The target is a transposase family protein from Enterococcus, possibly a single domain of it.

Target sequence: MPDLHHIKLLLGIKDKNIFITNVESKSIKNIKSLVVSATLSKEIRRCPLCKQMNHEGMIVKNGKKKSLMQLNKCANQLTYLALAKQRYHCRGCHTYFTANTYIVDRNCFIAKQVRYKILEELTEKQAMTTIA

Starting antibody Fv, numbered sequentially along each chain: VH: EVQLQQSGPELVQPGASVKISCKTSGYDFTLSFMHWVKQSHGKSLEWIGGIFPALDLPSYKQSFKDKATLTVDKSSSTAYMELNSLTSEDSAVYYCATDRELYWGQGTLVTVSA VL: DILLTQSPAILSVSPGERVSFSCRASQSVGRYLHWFQQRINGSPRLLIEYATKSVSGIPSRFSGSGSGTDFTLTINSVESEDIADYYCQQFDTLPLTFGSGTKLEIK

Predicted complex (target, then binder):
């Protein structure tokens, strides 16, 4: 398996719970783009809503929420972060929540428009063709 | 098969510059990070920096920012490192190494005449 | 910069003995640590990736353990071809750094 950790370091992605899984060249809106695929998953010690401790089986993984975030142009190359965020279910309060992240990068800032448009309702076919 | 073939040994005078090449084959050069490493005689390995060819974006250890320049030629799948203003302290073996499967070049000996 | 301290500087053992190499990091590097072998006049060769993962083409007598700040490379039964220098390298944080190395000698 390729070791993509150095790309994470180069992009300034500092969240230790983000792991790069793939890097590929794709056409997005007929523009050749670099897509960096990653996962975000956290150790959950207690429910963020009801505060109940995560005893065995109380907080379980419940699918993933995908988002496509446009990074600022890195060296004149249009680049996207495709982030699969782990979703959880708390059996104690019957709520759902998603792993979150704060990304700070002086070299590759997230473009505001793309960020808001794609985070919550993205389907691969429709959302990928409308992002700019 | 992955291959990293470095240019041959260099004997140069103090104050000169040298450009070392690392020609690659057998993998996707543009999507793999390329590292450069210095090894002085009898000493450990020292990371100089690296470059991600798809972004043409180098990163340097601070002590090498003014010494080394990393570039790539994507069309020939070749990475370059230029060392400027050479001194005897720059005499070493220099390696390129790819992030993918961690293959190393054979090394390039640079000798700066006293 | 993350300092990697390797000890001892020299290990001298007989063929067939079990040997362990120590690497300590000045701060946690998680599992982002590689082990390399360098024979005389050779390029470094990856032995263990991500602290504990075996590498294709490397003899099974090589193993790695540890995480965070304390790491160990182990050769279960040393062979004469194992005469080399051994380096740890962290890749958690830029700049990447190497340990000072441990030389393995065979009695």
């Amino acid at each position: 398996m390729p070791d993509l950790h150095h790309i994470k370091l180069l992009l300034g992605i500092k969240d230790k719970n983000i792991f790069i899984t793939n890097v590929e060249s794709k056409s997005i809106k007929n523009i050749k783009s670099l897509v960096v695929s990653a996962t975000l998953s956290k150790e959950i010690r207690r429910c963020p809503l009801c505060k109940q401790m995560n005893h065995e089986g109380m907080i379980v993984k419940n699918g993933k929420k995908k988002s496509l975030m446009q990074l600022n142009k890195c060296a004149n190359q249009l680049t996207y972060l495709a982030l699969a965020k782990q979703r959880y279910h708390c059996r104690g309060c019957h709520t759902y929540f998603t792993a979150n992240t704060y990304i700070v990068d002086r070299n590759c800032f997230i473009a505001k428009q793309v960020r808001y448009k794609i985070l919550e309702e993205l389907t691969e076919k429709q959302a990928m063709t409308t992002i700019a | 098969e992955v291959q990293l073939q470095q240019s041959g040994p260099e004997l140069v005078q103090p104050g000169a510059s040298v450009k070392i090449s690392c020609k690659t084959s057998g993998y996707d050069f543009t999507l793999s990070f390329m590292h450069w490493v210095k090894q002085s005689h009898g000493k450990s390995l020292e990371w100089i920096g690296g470059i991600f060819p798809a972004l043409d974006l180098p990163s340097y250890k601070q002590s090498f920012k003014d010494k080394a320049t990393l570039t790539v030629d994507k069309s020939s799948s070749t990475a370059y490192m230029e060392l400027n203003s050479l001194t005897s302290e720059d005499s070493a073996v220099y390696y390129c190494a790819t992030d993918r499967e961690l293959y190393w070049g054979q090394g390039t000996l640079v000798t700066v005449s006293a | 910069d993350i300092l990697l301290t390797q000890s001892p500087a020299i290990l001298s053992v007989s063929p067939g003995e079990r040997v362990s190499f120590s690497c300590r990091a000045s701060q946690s590097v998680g599992r982002y640590l590689h082990w390399f072998q360098q024979r005389i006049n050779g390029s470094p060769r990856l032995l263990i990736e991500y602290a504990t993962k075996s590498v294709s083409g490397i003899p099974s007598r090589f193993s790695g353990s540890g995480s965070g700040t304390d790491f160990t490379l182990t050769i279960n039964s040393v062979e004469s071809e194992d005469i080399a220098d051994y380096y740890c390298q962290q890749f958690d944080t830029l700049p990447l750094t190497f340990g000072s190395g441990t030389k393995l000698e065979i009695k």

All structures and effects on binding described here are computed predictions, not laboratory measurements.

What happens when the first trial changes heavy-chain leucine 57 to methionine? Predicted affinity is about the same, so the starting design remains the parent sequence. In CDR-H2, both leucine and methionine rest against the target's Leu10, which suggests that either hydrophobic side chain can serve this contact.

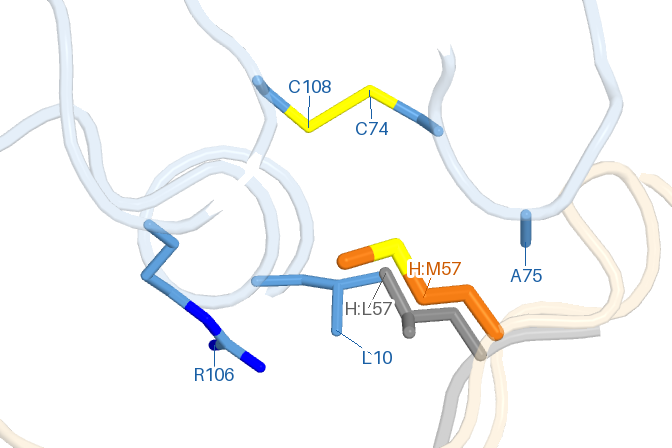
Heavy-chain leucine 57 (gray) to methionine (orange), with target residues in blue, including Leu10, Cys74 and Cys108. Only one of the repeated predictions is pictured each time, with dashes for its possible hydrogen bonds; the text follows the consensus of the predictions, so the two can differ.

How does the design fare with heavy-chain leucine 31 to isoleucine and heavy-chain aspartate 99 to glutamate? The calculation has no real preference, and neither edit is kept. Position 31, in CDR-H1, meets the target's Val23 either way. Asp99, in CDR-H3, hydrogen-bonds to target His6 but lies against the like-charged target Asp3, whereas Glu99 keeps the negative charge and finds no steady partner. Nearby, heavy-chain Phe52 gains target Leu34, while heavy-chain Leu55 loses target Cys74.

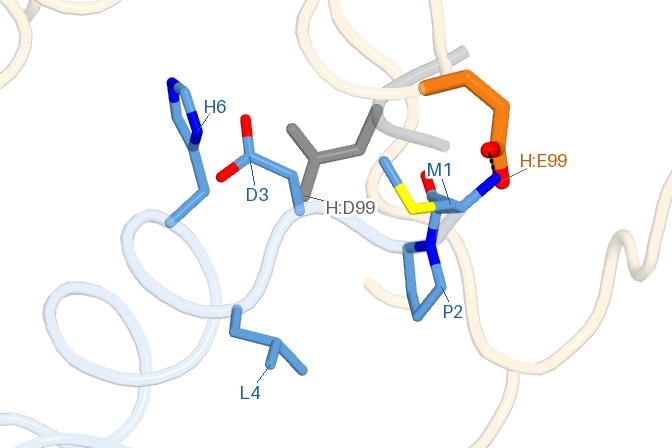
Heavy-chain aspartate 99 to glutamate, with target residues including Asp3 and His6.

What comes of pairing heavy-chain leucine 57 to tyrosine with light-chain tyrosine 32 to histidine? The pair is disfavored by the calculation and dropped. In the parent sequence, Leu57 touches the target's Leu10, and Tyr32, in CDR-L1, lies against target His5. The variant cannot be placed reliably on the target, so there are no new contacts to explain the result, and neither edit can be blamed alone.

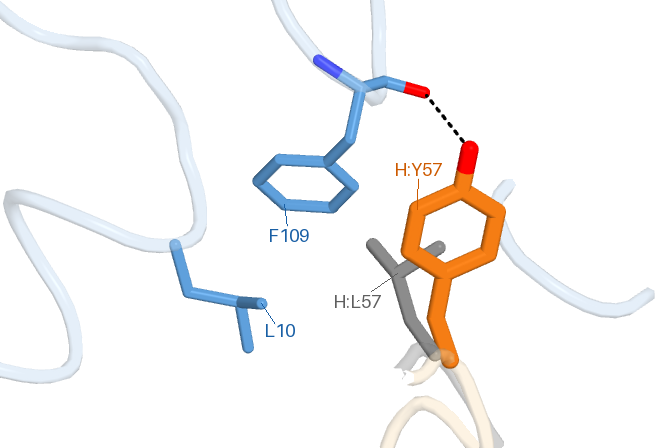
Heavy-chain leucine 57 to tyrosine, with target Leu10 and Phe109.

What about heavy-chain leucine 31 to threonine together with heavy-chain alanine 54 to leucine? Predicted affinity is lower, and the parent sequence stands. Before the edits, Leu31 contacts target Val23, and Ala54, in CDR-H2, contacts target Leu34. Threonine offers less nonpolar surface than leucine, and leucine needs more room than alanine, but the variant's modelled position is too uncertain to show whether either matters.

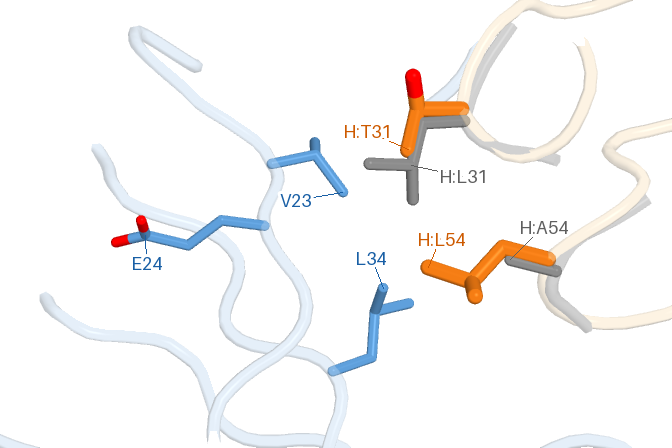
Heavy-chain alanine 54 to leucine and leucine 31 to threonine, overlaid on the earlier design's pose, with target Val23, Glu24 and Leu34.

What follows from heavy-chain aspartate 99 to lysine plus light-chain leucine 94 to phenylalanine? This trial is favored by the calculation, and both edits enter the parent sequence. Position 99 gives up its hydrogen bond to target His6 but no longer holds a negative charge beside target Asp3. Heavy-chain Lys99 and Arg100 now both hydrogen-bond to that aspartate through their backbones, while light-chain Tyr50 lets go of it. In CDR-L3, Phe94 covers target Leu9 and Leu10, where leucine reaches only Leu9. Relief of repulsion and broader hydrophobic contact are both plausible causes, and the trial does not separate them.

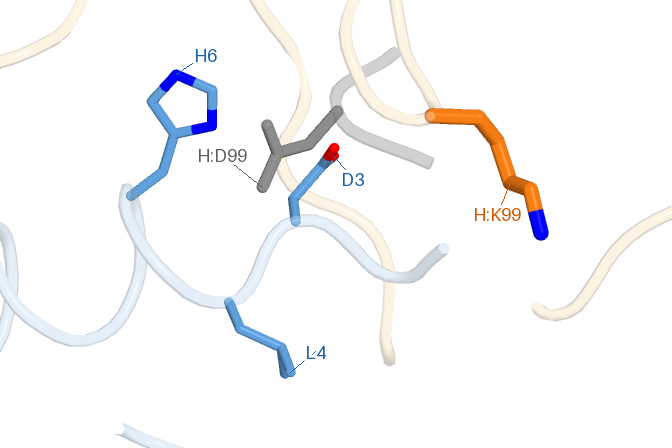
Heavy-chain aspartate 99 to lysine, with target Asp3, Leu4 and His6.

What does heavy-chain glutamate 101 to leucine do? It leaves predicted affinity essentially unchanged and is not carried forward. Glu101, in CDR-H3, only grazes the target's His6, and leucine makes no lasting contact. Heavy-chain His35 gains a hydrogen bond to target His6 as heavy-chain Arg100 loses its bond to target Asp3, possibly an even trade.

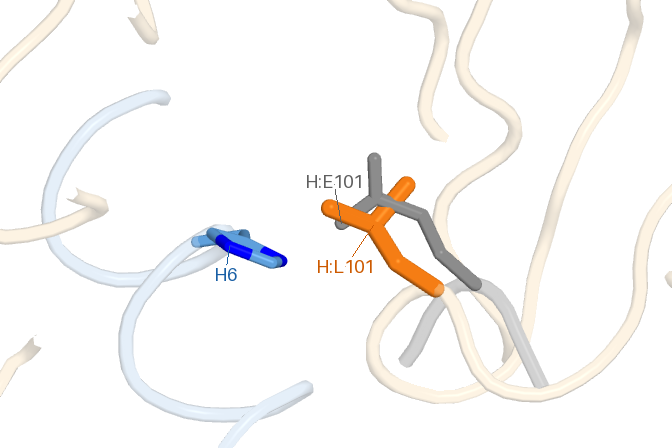
Heavy-chain glutamate 101 to leucine, with target His6.

How does the calculation treat heavy-chain proline 58 to alanine? The edit is neither favored nor disfavored, so proline stays. Both residues sit at the fringe of the target's Leu10, suggesting that this CDR-H2 side chain contributes little directly.

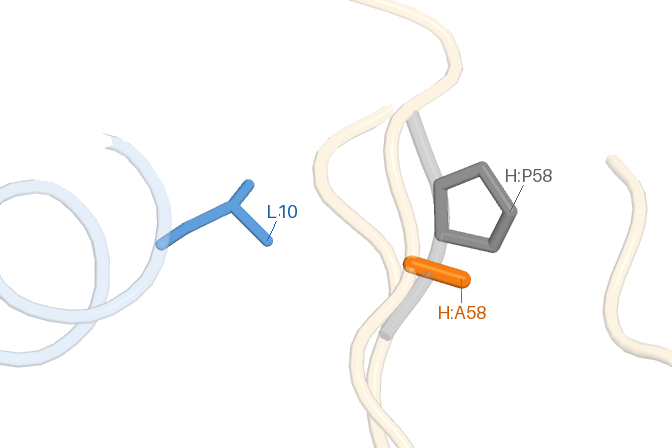
Heavy-chain proline 58 to alanine, with target Leu10.

What is the effect of light-chain aspartate 92 to asparagine? Predicted affinity holds level, and the parent sequence keeps aspartate. This CDR-L3 residue hydrogen-bonds to the target's His5 through its backbone, and the bond survives removal of the side chain's charge.

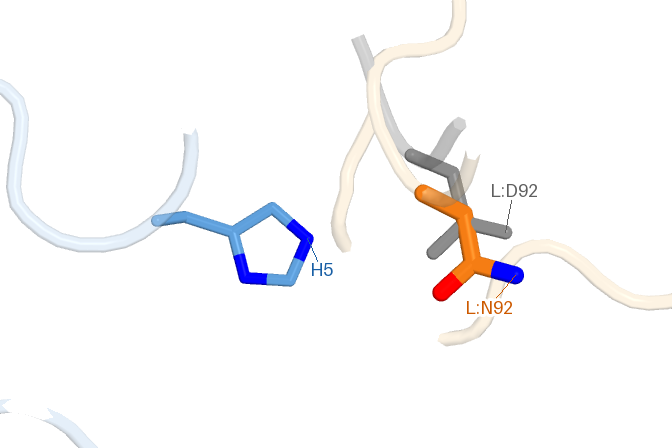
Light-chain aspartate 92 to asparagine, with target His5.

And heavy-chain threonine 98 to isoleucine, combined with light-chain aspartate 92 to serine? The calculation rates this variant much like the parent sequence, and neither edit is adopted. Position 98, in CDR-H3, just brushes target Asp3 whether it is polar or hydrophobic. Ser92 retains the backbone hydrogen bond to target His5.

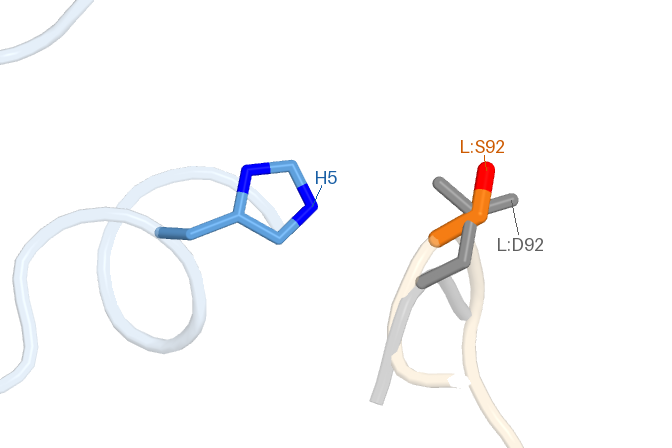
Light-chain aspartate 92 to serine, with target His5.

Where does light-chain aspartate 92 to tyrosine leave the design? Predicted affinity stays about where it is, and the edit is set aside. The backbone bond to target His5 persists, and neighboring light-chain Phe91 gains contact with the same histidine. Aspartate, asparagine, serine and tyrosine all fare alike at position 92, probably because the contact belongs to the main chain.

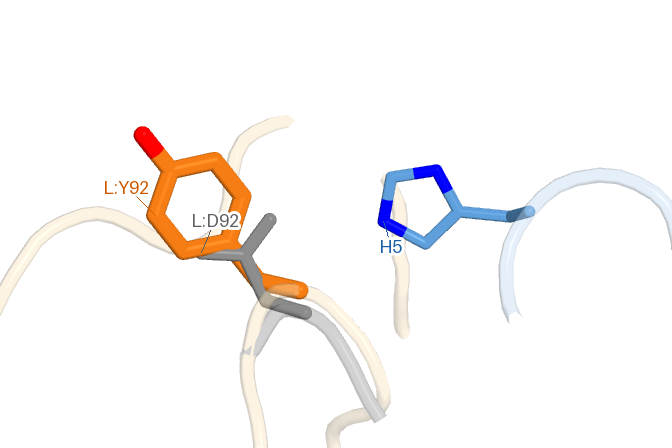
Light-chain aspartate 92 to tyrosine, with target His5.

What results from heavy-chain phenylalanine 33 to valine? Predicted affinity is higher, and valine joins the parent sequence. In CDR-H1, Phe33 lies against target Asp3, His6 and Leu10. Val33 keeps the latter two, reaches target Ile7 and hydrogen-bonds to Asp3 through its backbone. Heavy-chain His35 also gains a hydrogen bond to target His6. Some contacts go, including heavy-chain Phe52 with target Leu10 and the backbone bond from heavy-chain Arg100 to target Asp3. The smaller side chain may let the target's helix settle closer to this loop.

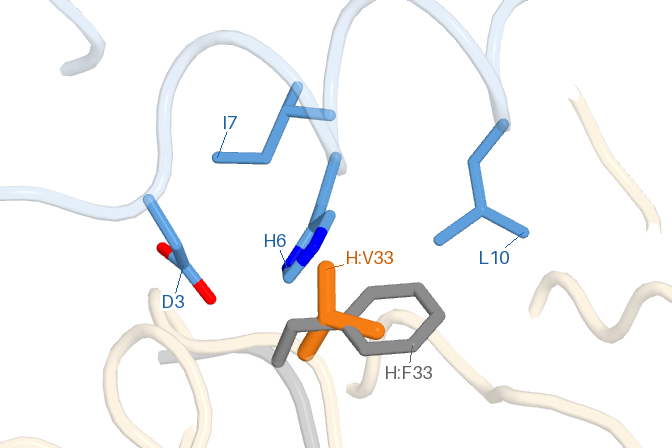
Heavy-chain phenylalanine 33 to valine, with target Asp3, His6, Ile7 and Leu10.

How does heavy-chain arginine 100 to glycine turn out? It is favored by the calculation and carried forward. Arg100, in CDR-H3, lies along target Met1, Pro2 and Asp3 and hydrogen-bonds to the Met1 backbone, whereas glycine scarcely meets the target. The gains appear elsewhere on the heavy chain: Ser32 hydrogen-bonds to target Asp3, Leu31 contacts target Val23, and Leu57 reaches target Cys74. Removing a long side chain may let the other loops seat better, outweighing the contacts it makes itself.

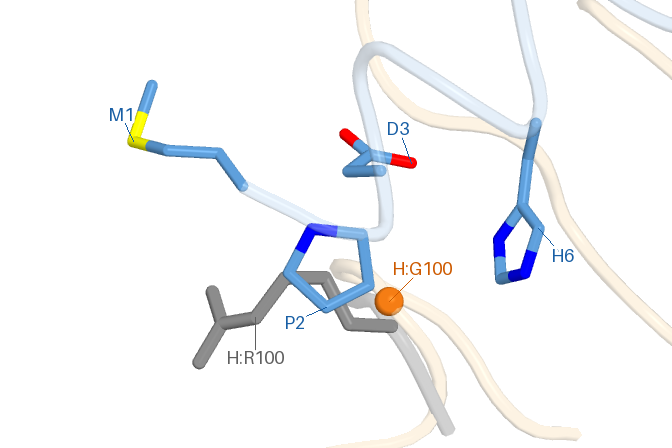
Heavy-chain arginine 100 to glycine, with target Met1, Pro2, Asp3 and His6.

What does the calculation make of heavy-chain leucine 55 to tyrosine? The edit is disfavored, and leucine remains. Leu55, in CDR-H2, nestles among target Leu34, Cys74, Gln77 and Phe109. Tyrosine exchanges Cys74 and Phe109 for target Leu11 and Thr79, hydrogen-bonding to the threonine. Meanwhile, heavy-chain Leu57 loses target Cys74 and heavy-chain Ser59 loses target Leu10. The new hydrogen bond apparently does not repay the disturbed packing.

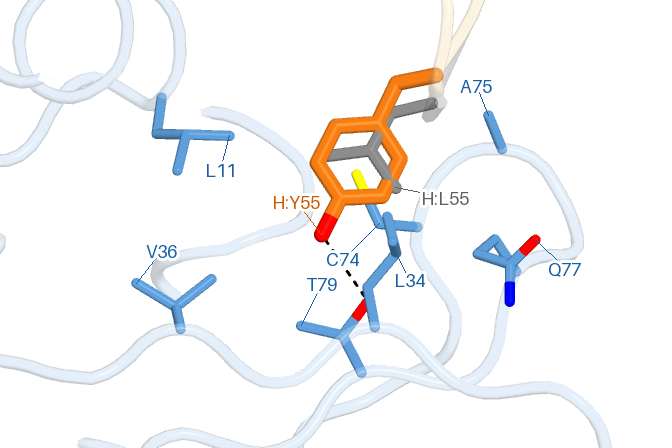
Heavy-chain leucine 55 to tyrosine, with target residues including Leu11, Leu34, Cys74, Gln77 and Thr79.

What happens with heavy-chain aspartate 56 to lysine? There is little change in predicted affinity, so the parent sequence is retained. Asp56, in CDR-H2, hardly reaches target Ala75, while lysine rests against it. Heavy-chain Phe52 regains target Leu10 as heavy-chain Ser59 loses it. Charge seems to matter little beside this uncharged alanine.

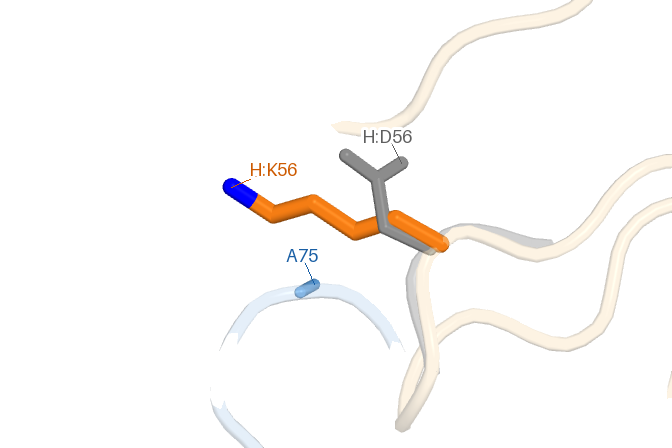
Heavy-chain aspartate 56 to lysine, with target Ala75.

The best design overall carries heavy-chain Val33, Lys99 and Gly100 with light-chain Phe94. It is strongly favored over the starting design by the calculation, and its interface is predicted with moderate confidence.

Final sequence: VH: EVQLQQSGPELVQPGASVKISCKTSGYDFTLSVMHWVKQSHGKSLEWIGGIFPALDLPSYKQSFKDKATLTVDKSSSTAYMELNSLTSEDSAVYYCATKGELYWGQGTLVTVSA VL: DILLTQSPAILSVSPGERVSFSCRASQSVGRYLHWFQQRINGSPRLLIEYATKSVSGIPSRFSGSGSGTDFTLTINSVESEDIADYYCQQFDTFPLTFGSGTKLEIK

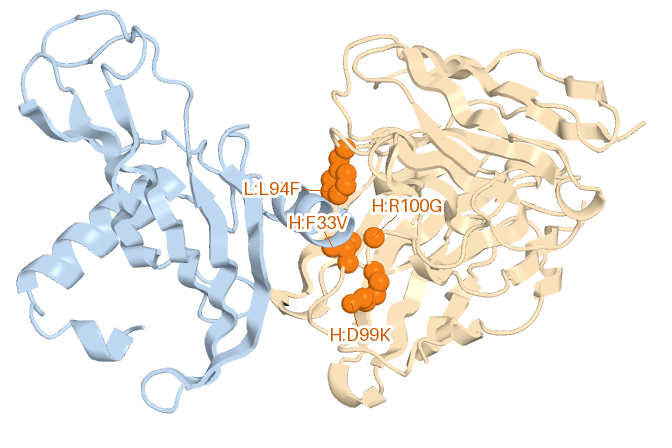
The whole final complex, with the target pale blue, the binder pale orange and the side chains that differ from the start as orange spheres.

The predictions favor a binder that fits closely around the helix at the start of the target sequence. Target Asp3 takes hydrogen bonds from heavy-chain Ser32 and the Val33 backbone, target His6 bonds with heavy-chain His35, and target His5 meets light-chain Tyr32, Phe91 and the backbone at position 92. A compact hydrophobic residue is preferred at heavy-chain 33 and glycine at heavy-chain 100. Heavy-chain Lys99 in place of an acid and light-chain Phe94 over target Leu9 and Leu10 are favored as a pair.

On the neighboring hydrophobic surface around target Val23, Leu34 and Cys74, the predictions favor keeping nonpolar residues at heavy-chain 31, 54, 55 and 57, while heavy-chain 56, 58, 98 and 101 and light-chain 92 tolerate the substitutions tried. They argue against phenylalanine at heavy-chain 33, arginine at 100 and tyrosine at 55, and against combining heavy-chain Thr31 with Leu54, or heavy-chain Tyr57 with light-chain His32.